# Refining an antibody against a Melioribacter HMA domain

The starting design was an antibody Fv that sat across helices and adjoining loops of its target, an HMA domain-containing protein from Melioribacter. All structures and binding effects here were computed, not measured, and may be mistaken.

Target: MNPSGLLFIQYNQEQIYIRKCYKAYKNGGIMQNKEFKIEGMSCHHCVMAVKKELSSLDLESAEVEIGKAVVSYDESKVTEEQIKSAIEEAGYKVVES

Starting design: VH: EVQLQQSGPVLVKPGASVKISCKASGYDFKYYFLHWVRQSNGKSLEWIGRILAKSGRTSYKHNFKDKASLTVDKSSSTAYMELHSLTSEDSAVYYCARQHLDYWGQGTTLTVSS VL: QAVVTQESALTTSPGETVTLTCRSSTGAVGENLEANWVQEKPDHLFTGLIAGTSNRLPGVPARFSGSLIGDKAALTITGAQTEDEAIYFCALFSDDSFVFGGGTKLTVL

The predicted pose of the binder on its target:
């Protein structure tokens, strides 16, 4: 691919990204991205257990690692308390939202 | 300073039921699973099941599903395992262990003798 | 169903490095089948050492480490001490349940 073609591809990807952000803003409630600190996680299975419980919620995304979960969600579909409760159902204590 | 204190040894006849207790202290009891494990004749450990203190949700090994019933009393930070329809094959030392198997109770010896 | 296999016995000396292994008949140890290591000392004194295959639990001496060797879980004691004489159980976790190995009796002479 020549330099002009590469720049055109990068530009189009930015335009697609901008359109996706605009569509999310227009069609949804308030999208939240929040970090939940989690005590008691000491394994990859702990991460998978939290992911499993979170998968029952209608979330945009969930990034889980030892000690925390970063969750993107539409406030009109899922509450912060539902997310906290799902994490606790995996067997871990949420210490900050 | 996490402690799991189990009830004392039990001697019963075949067909009986028993309830073993596990009192927890030194940690936030309701947020963690408590596991139950047994050891027969110094052999390998067998996982029986687990219970989440907050919700009472349980998981059991398939062969223990009709043998064991796990409950909790959150107000006293105590977990219970009831064992049903006992046979001599159920004679073992029974343990509670906290999530990640990090802290264990001292064990409860169950002897089922005809 | 799964059979978890460990060495039945190992002998080491104070100061030596010893490695215990743990394998499953049904699959490789990894992200979907993680290992816990538990120490049993005389009079039924059980203590957890390792969770999640490699994560040392709080309060466990630094000489204990968990790792993968191929498809097996491994517990390594670097600089074994006489107090490490014990039985070591591997517990493999999947589907909300544990399956224990038969235990490895470690003798430190």
């Amino acid at each position: 691919m020549n330099p002009s073609g590469l720049l055109f591809i990068q530009y189009n990807q930015e335009q697609i990204y901008i359109r996706k952000c605009y569509k999310a803003y227009k069609n949804g409630g308030i999208m939240q991205n929040k970090e939940f600190k989690i005590e008691g996680m000491s394994c990859h299975h702990c991460v998978m257990a939290v992911k499993k419980e979170l998968s029952s919620l209608d979330l945009e995304s969930a990034e889980v690692e030892i000690g925390k979960a970063v969750v993107s969600y539409d406030e009109s579909k899922v509450t912060e308390e539902q997310i906290k409760s799902a994490i606790e159902e995996a067997g871990y204590k949420v210490v900050e939202s | 300073e996490v402690q799991l204190q189990q009830s004392g040894p039990v001697l019963v006849k075949p067909g009986a039921s028993v309830k073993i207790s596990c009192k927890a202290s030194g940690y936030d009891f309701k947020y963690y699973f408590l596991h139950w494990v047994r050891q027969s004749n110094g052999k390998s450990l067998e996982w029986i099941g687990r219970i989440l203190a907050k919700s009472g949700r349980t998981s059991y090994k398939h062969n223990f599903k009709d043998k064991a019933s796990l409950t909790v009393d959150k107000s006293s930070s105590t977990a219970y395992m009831e064992l049903h329809s006992l046979t001599s094959e159920d004679s073992a030392v029974y343990y509670c262990a906290r999530q990640h198997l990090d802290y264990w109770g001292q064990g409860t010896t169950l002897t089922v003798s005809s | 169903q799964a059979v978890v296999t460990q060495e039945s016995a190992l002998t080491t000396s104070p100061g030596e490095t010893v490695t215990l292994t743990c394998r499953s008949s049904t699959g490789a140890v990894g992200e979907n089948l993680e290992a816990n290591w538990v120490q049993e000392k005389p009079d039924h004194l059980f203590t957890g050492l390792i969770a999640g295959t490699s994560n040392r639990l709080p309060g466990v001496p630094a000489r204990f480490s968990g790792s993968l060797i191929g498809d097996k879980a491994a517990l390594t004691i670097t600089g074994a001490q006489t107090e490490d004489e014990a039985i070591y159980f591997c517990a493999l976790f999947s589907d909300d349940s544990f399956v224990f190995g038969g235990g490895t009796k470690l003798t430190v002479l």

The prefixes H: and L: mark the antibody's heavy and light chains, and unprefixed residues belong to the target. Numbering is sequential along each chain.

The heavy chain covered the stretch from Glu88 to Lys93, with salt bridges from H:Asp28 to Lys93, H:Lys54 to Glu88, and H:Arg57 to Glu53 and Glu89. The light chain met Ser42, His44 and His45. Each candidate was made from the best design so far, called the incumbent.

## Candidate 1

H:Y31T/L:F93K replaced H:Tyr31, which lay against Glu88 and Lys93, and L:Phe93, which rested on His45. Following these changes, the antibody was predicted to bind far more weakly. No reliable pose emerged. Losing aromatic packing may have hurt, but neither change was tested alone.

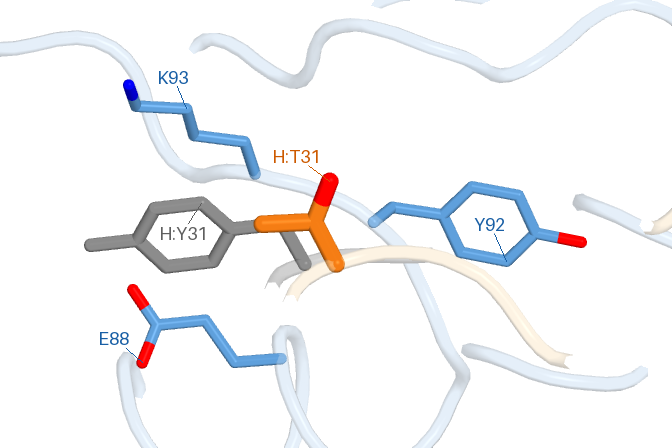
H:Y31T beside Glu88, Tyr92 and Lys93, with the old side chain gray, the new one orange and target residues blue. Dashes in these pictures mark polar contacts in a single prediction; the description keeps to bonds found in a majority of the models.

## Candidate 2

L:E34N altered a glutamate that packed against His44 and His45 and hydrogen-bonded to their backbone. Compared with the incumbent, the variant was modelled as binding far more weakly, and its placement was uncertain. These histidines begin a helix, where exposed backbone NH groups welcome a negative charge. The shorter, neutral asparagine probably lacked the reach and charge to serve them.

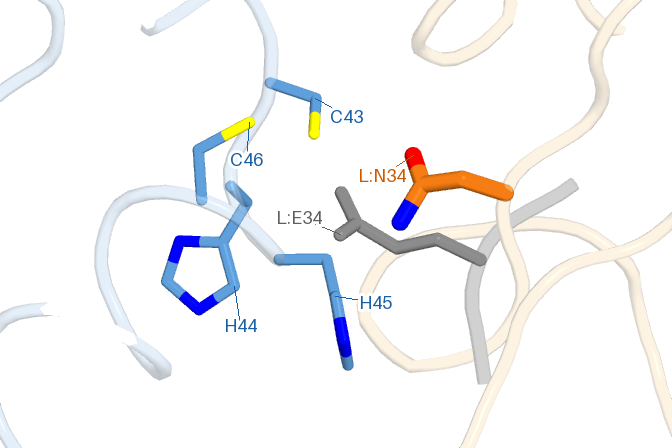
L:E34N with Cys43, His44, His45 and Cys46.

## Candidate 3

H:K54R exchanged the lysine that formed a salt bridge with Glu88. The change was a predicted gain for binding and was carried forward. H:Arg54 packed against Glu88 and paired with both Glu88 and Glu89. Its broad guanidinium group probably spanned the neighbouring acids better than lysine's compact amine.

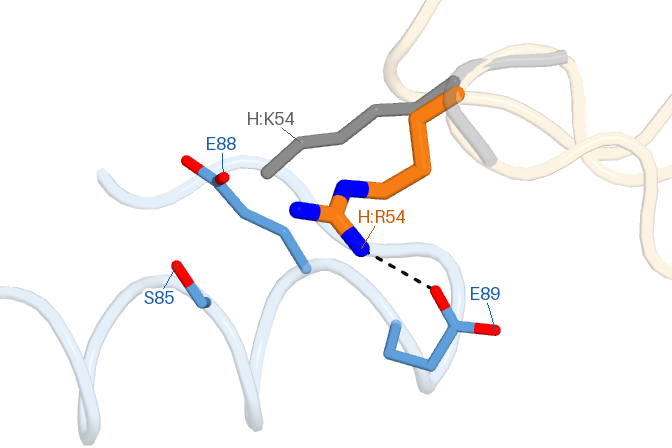
H:K54R with Ser85, Glu88 and Glu89.

## Candidate 4

H:Y32R/H:R54F/L:G52L/L:S94T replaced that arginine and several marginal residues: H:Tyr32 near Glu39 and Gly91, L:Gly52 near Ser42 and Cys43, and L:Ser94 near His45. Against the target, this form performed far worse than the incumbent in the predictions, with no dependable pose. Phenylalanine cannot form salt bridges, though crowding from the other changes may also have contributed.

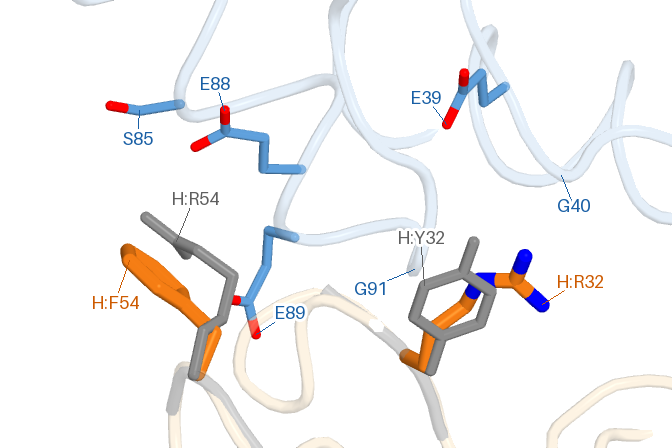
H:R54F and H:Y32R laid onto the earlier design's pose, with Glu39, Glu88, Glu89 and Gly91.

## Candidate 5

H:R54K/L:N32Y/L:E34N/L:F93H restored lysine opposite Glu88 and Glu89 and reworked the surroundings of His45, which L:Asn32 grazed, L:Glu34 hydrogen-bonded to and L:Phe93 leaned on. Bearing these substitutions, the antibody was expected to bind much less strongly. It could not be placed with confidence. L:E34N had been damaging alone and may have sufficed here.

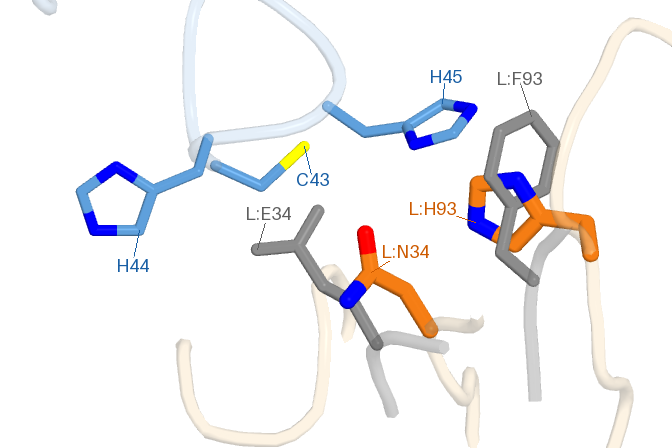
L:E34N and L:F93H with Cys43, His44 and His45.

## Candidate 6

H:Y31F/H:F33W/L:N32G/L:E34D changed H:Tyr31, against Glu88 and Lys93; H:Phe33, against Gly91; L:Asn32, just reaching His45; and L:Glu34, which held Cys43 through His45. Following these changes, the antibody was predicted to bind more weakly.

H:Phe31 kept its packing, H:Trp33 hydrogen-bonded to the Ala90 backbone, and the L:Gly32 backbone bonded to His45. However, L:Asp34 held only His45, and L:Glu31 lost its packing on His44. Aspartate's shorter reach was a plausible cause, although it was not isolated.

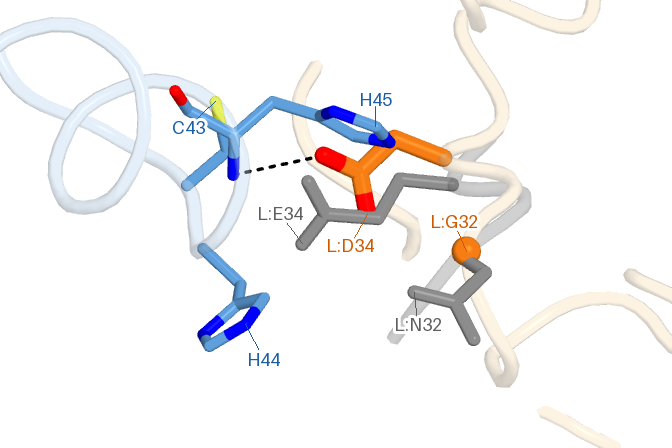
L:E34D and L:N32G with Cys43, His44 and His45.

## Candidate 7

L:E34S/L:S94D replaced the glutamate holding the histidine backbone and a serine that brushed His45. Set against the incumbent, the variant had far weaker predicted binding and no trustworthy pose. Serine presumably could not do the glutamate's job, and an acid placed elsewhere did not rescue the design.

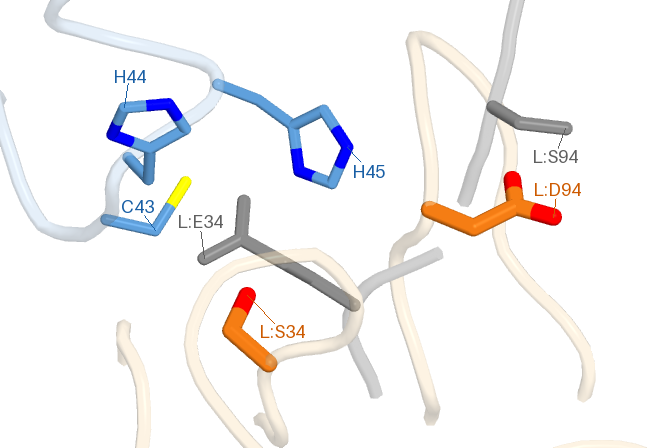
L:E34S and L:S94D with Cys43, His44 and His45.

## Candidate 8

L:E31D/L:F93H altered residues resting on His44 and His45, respectively. The pair was roughly binding-neutral in the predictions, so the incumbent stayed. L:Asp31 still met His44, while L:His93 packed against His45 and added a hydrogen bond through its own backbone. Both replacements apparently preserved enough of the original fit.

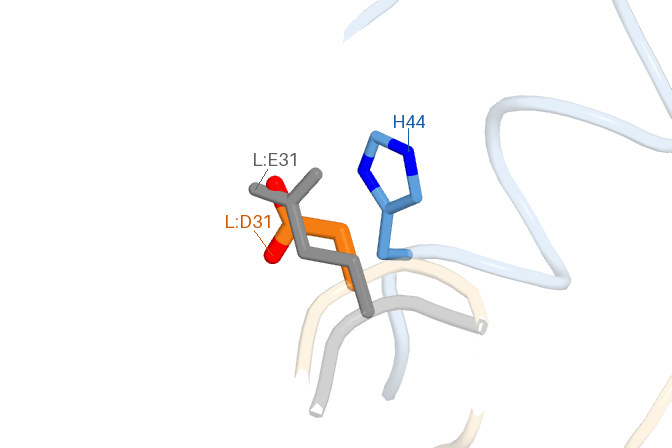
L:E31D beside His44.

## Candidate 9

H:F33W/L:E31L changed the phenylalanine on Gly91 and the glutamate on His44. Against the target, this form was computed to perform better than the incumbent and took its place.

H:Trp33 hydrogen-bonded to the Ala90 backbone, which an indole NH can do and a phenyl ring cannot. L:Leu31 lay against His44, offering the ring a nonpolar surface. Either change, or both, could have supplied the gain.

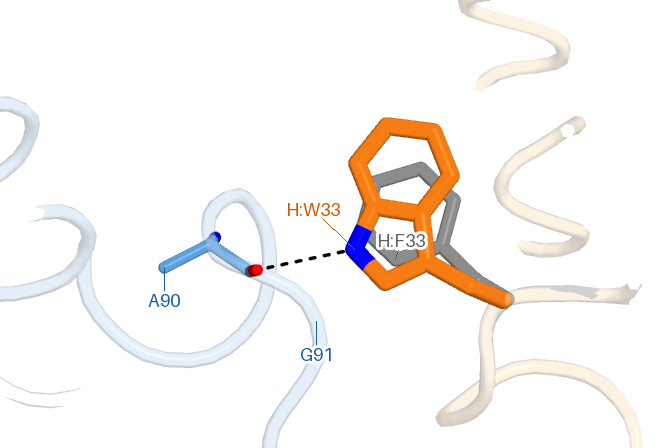
H:F33W with Ala90 and Gly91.

## Candidate 10

L:L31Q/L:G52Q put glutamines in place of the leucine on His44 and the glycine skimming Ser42 and Cys43. Bearing these substitutions, the antibody was predicted to bind far less strongly. Its pose was unresolved. A side chain at L:52 may have crowded the target loop, though losing the leucine could also have mattered.

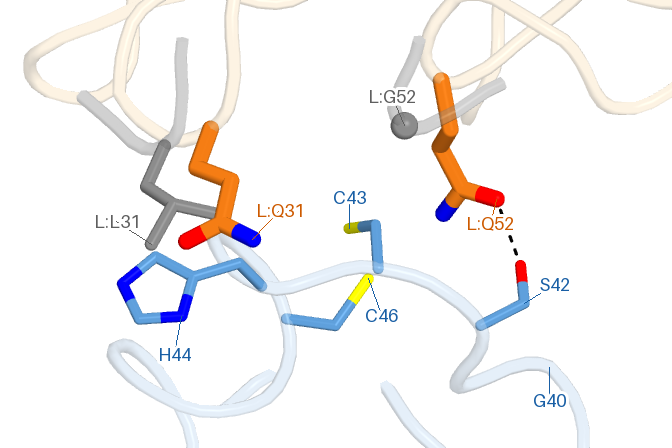
L:G52Q and L:L31Q with Ser42, Cys43 and His44.

## Candidate 11

H:L52R/H:R54Y replaced the leucine against Glu89 and Gly91 and the arginine paired with Glu88 and Glu89. Following these changes, modelled binding was far weaker, and no convincing pose was found. An arginine at H:52 apparently could not make up for the combined loss of the leucine's packing and the original salt bridges.

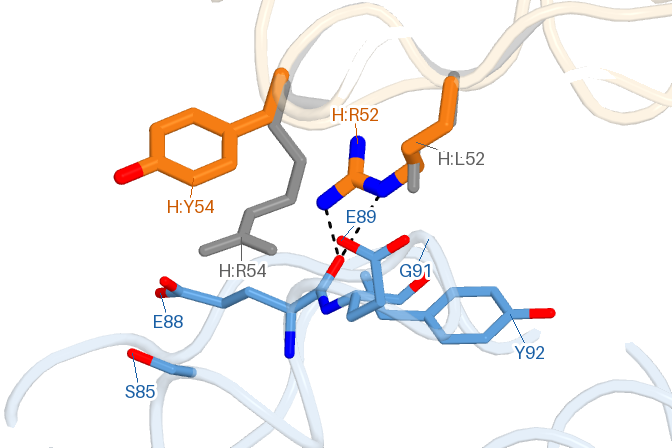
H:L52R and H:R54Y with Glu88, Glu89 and Gly91.

## Candidate 12

H:D28K/H:R54Y changed the salt-bridge partner of Lys93 and that of Glu88 and Glu89. Versus the incumbent, the variant was the weaker predicted binder. H:Lys28 brought a positive charge close to Lys93, while H:Tyr54 packed against the glutamates and hydrogen-bonded to Ser85. Repulsion and lost charge pairing probably outweighed the new bond.

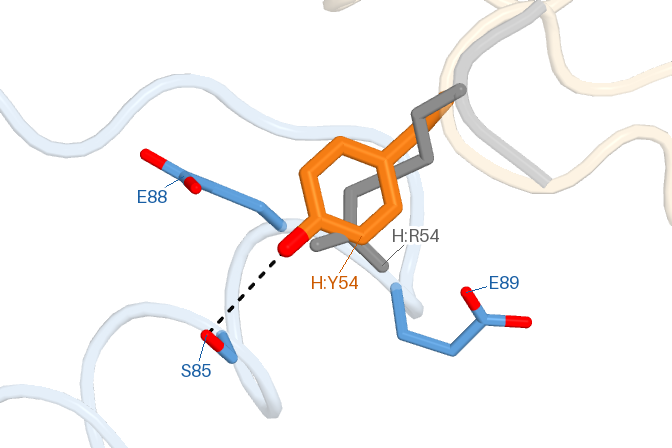
H:R54Y with Ser85, Glu88 and Glu89.

## Candidate 13

H:D28Q/H:H100R replaced the aspartate paired with Lys93 and the histidine that bonded to the Gly40 backbone and rested on Ser42. The combination was a large predicted loss for binding.

H:Gln28 hydrogen-bonded to Lys93 without charge pairing, and H:Arg100 bonded to Ser42 instead of Gly40. H:Leu52 also left Gly91, and L:Glu34 lost a hydrogen bond to His45, suggesting that the disturbance spread across the interface.

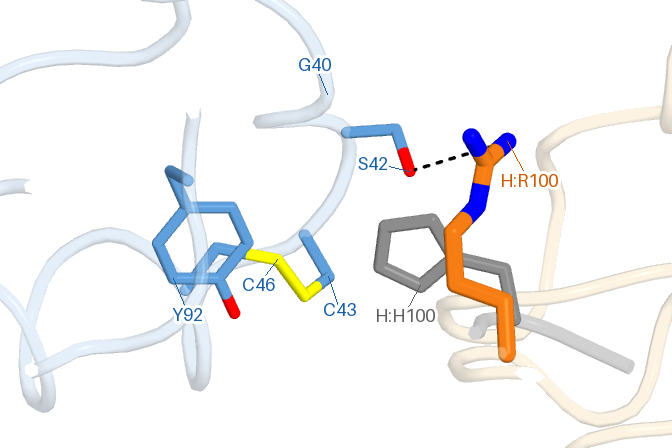
H:H100R with Gly40, Ser42 and Tyr92.

## Candidate 14

L:F93H, on its own, swapped the ring resting on His45. Against the target, this form was predicted to perform about on a par with the incumbent, which was retained. L:His93 also packed against His45, so either flat ring seemed adequate.

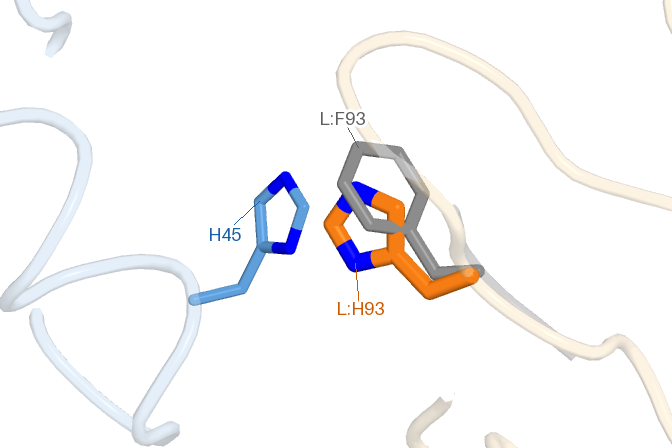
L:F93H beside His45.

## Candidate 15

H:Y32G/L:F93H combined the same swap at His45 with removal of a tyrosine that only grazed Gly91. Bearing both substitutions, the antibody was predicted to bind more strongly and became the incumbent.

H:Gly32 formed a backbone-to-backbone hydrogen bond with Gly91. Nearby, H:Tyr31 gained a hydrogen bond to Glu88 and H:Trp33 settled against Ala90, while L:His93 stayed on His45. Since L:F93H alone had made little difference, the glycine probably drove the gain, perhaps by letting its loop sit closer.

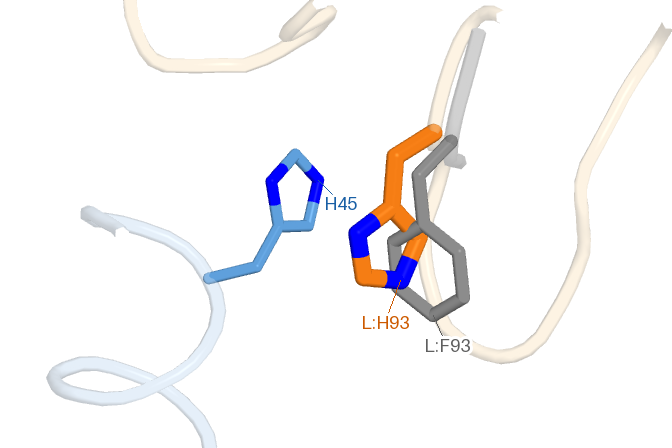
L:F93H shown with His45.

## Candidate 16

L:N32D/L:N55K changed L:Asn32, which now lacked a steady target contact, and L:Asn55, which hydrogen-bonded to the Ser42 backbone. Variant and incumbent were predicted to bind about equally, so neither change was kept. L:Asp32 brushed His45, and L:Lys55 scarcely reached Ser42. The lost hydrogen bond was apparently minor or was offset.

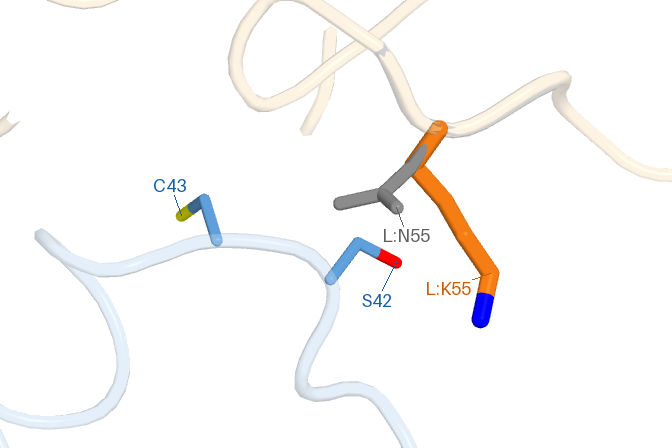
L:N55K with Ser42 and Cys43.

## Candidate 17

L:N55K/L:S94Y again replaced the asparagine bonded to Ser42, along with a serine that had no lasting contact. The pair was computed to be about neutral for binding, and the incumbent stood. L:Lys55 only skimmed Ser42, and L:Tyr94 found no steady partner, which probably left its added bulk unused.

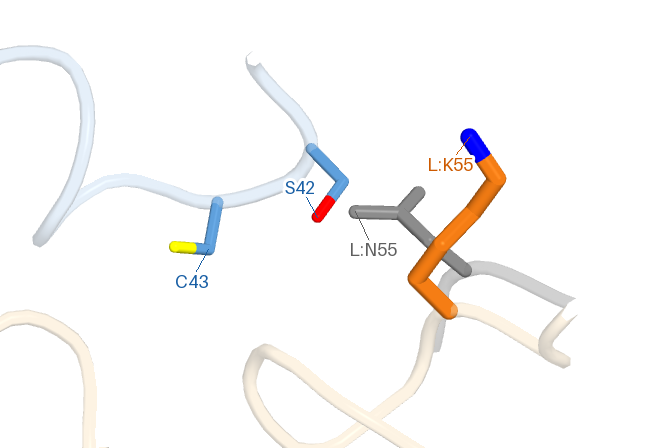
L:N55K near Ser42 and Cys43.

## Candidate 18

H:Y31F/H:Q99E/L:S54T/L:N55K altered both chains. H:Tyr31 had packed against Glu88, Tyr92 and Lys93 and hydrogen-bonded to Glu88. H:Gln99 had bonded to Tyr92 and L:Asn55 to the Ser42 backbone, while L:Ser54 had no stable contact. Against the target, this form was predicted to outperform the incumbent and replaced it.

H:Phe31 kept the packing without the hydrogen bond, and H:Glu99 still bonded to and packed against Tyr92. L:Thr54 remained unengaged, and L:Lys55 grazed Ser42. These contacts did not explain the gain, and no single change could be credited.

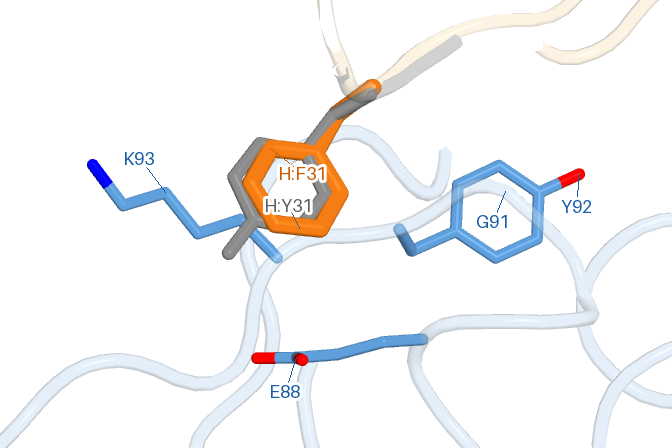
H:Y31F with Glu88, Gly91, Tyr92 and Lys93.

## The final design

Candidate 18 was the best overall, with far stronger predicted binding than the start and a confidently modelled interface. It carried H:Y31F/H:Y32G/H:F33W/H:K54R/H:Q99E and L:E31L/L:S54T/L:N55K/L:F93H.

Final design: VH: EVQLQQSGPVLVKPGASVKISCKASGYDFKFGWLHWVRQSNGKSLEWIGRILARSGRTSYKHNFKDKASLTVDKSSSTAYMELHSLTSEDSAVYYCAREHLDYWGQGTTLTVSS VL: QAVVTQESALTTSPGETVTLTCRSSTGAVGLNLEANWVQEKPDHLFTGLIAGTTKRLPGVPARFSGSLIGDKAALTITGAQTEDEAIYFCALHSDDSFVFGGGTKLTVL

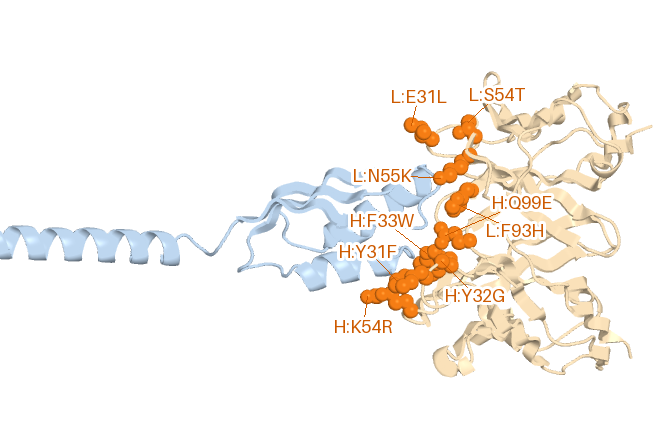
The whole final complex, with the target pale blue, the antibody pale orange and side chains that differ from the start as orange spheres.

## What this target wants

The predictions favored complementary charges on the heavy chain: arginine at H:54 for Glu88 and Glu89, and aspartate at H:28 for Lys93. Arginine's advantage over lysine was seen in isolation. H:Arg57 and H:Ser55 also held Glu89 but were never varied.

Around Ala90 to Lys93, they favored close packing and hydrogen bonds to the target's backbone, with an aromatic ring at H:31, glycine at H:32, tryptophan at H:33 and leucine at H:52. Glutamine or glutamate at H:99 engaged Tyr92, and histidine at H:100 reached Gly40. Support for these choices came from combined changes, so their individual worth was less certain.

On the light chain, the clearest preference was for glutamate at L:34, long enough to meet the backbone of both His44 and His45. Leucine at L:31 suited His44, and either phenylalanine or histidine at L:93 suited His45. The hydrogen bond from L:55 appeared dispensable.

The predictions argued against shortening or neutralizing L:Glu34. Designs also fared worse when they included an aromatic residue at H:54, lost the acid at H:28, placed arginine at H:52 or H:100, or enlarged L:Gly52, although each of those changes was tested only alongside others.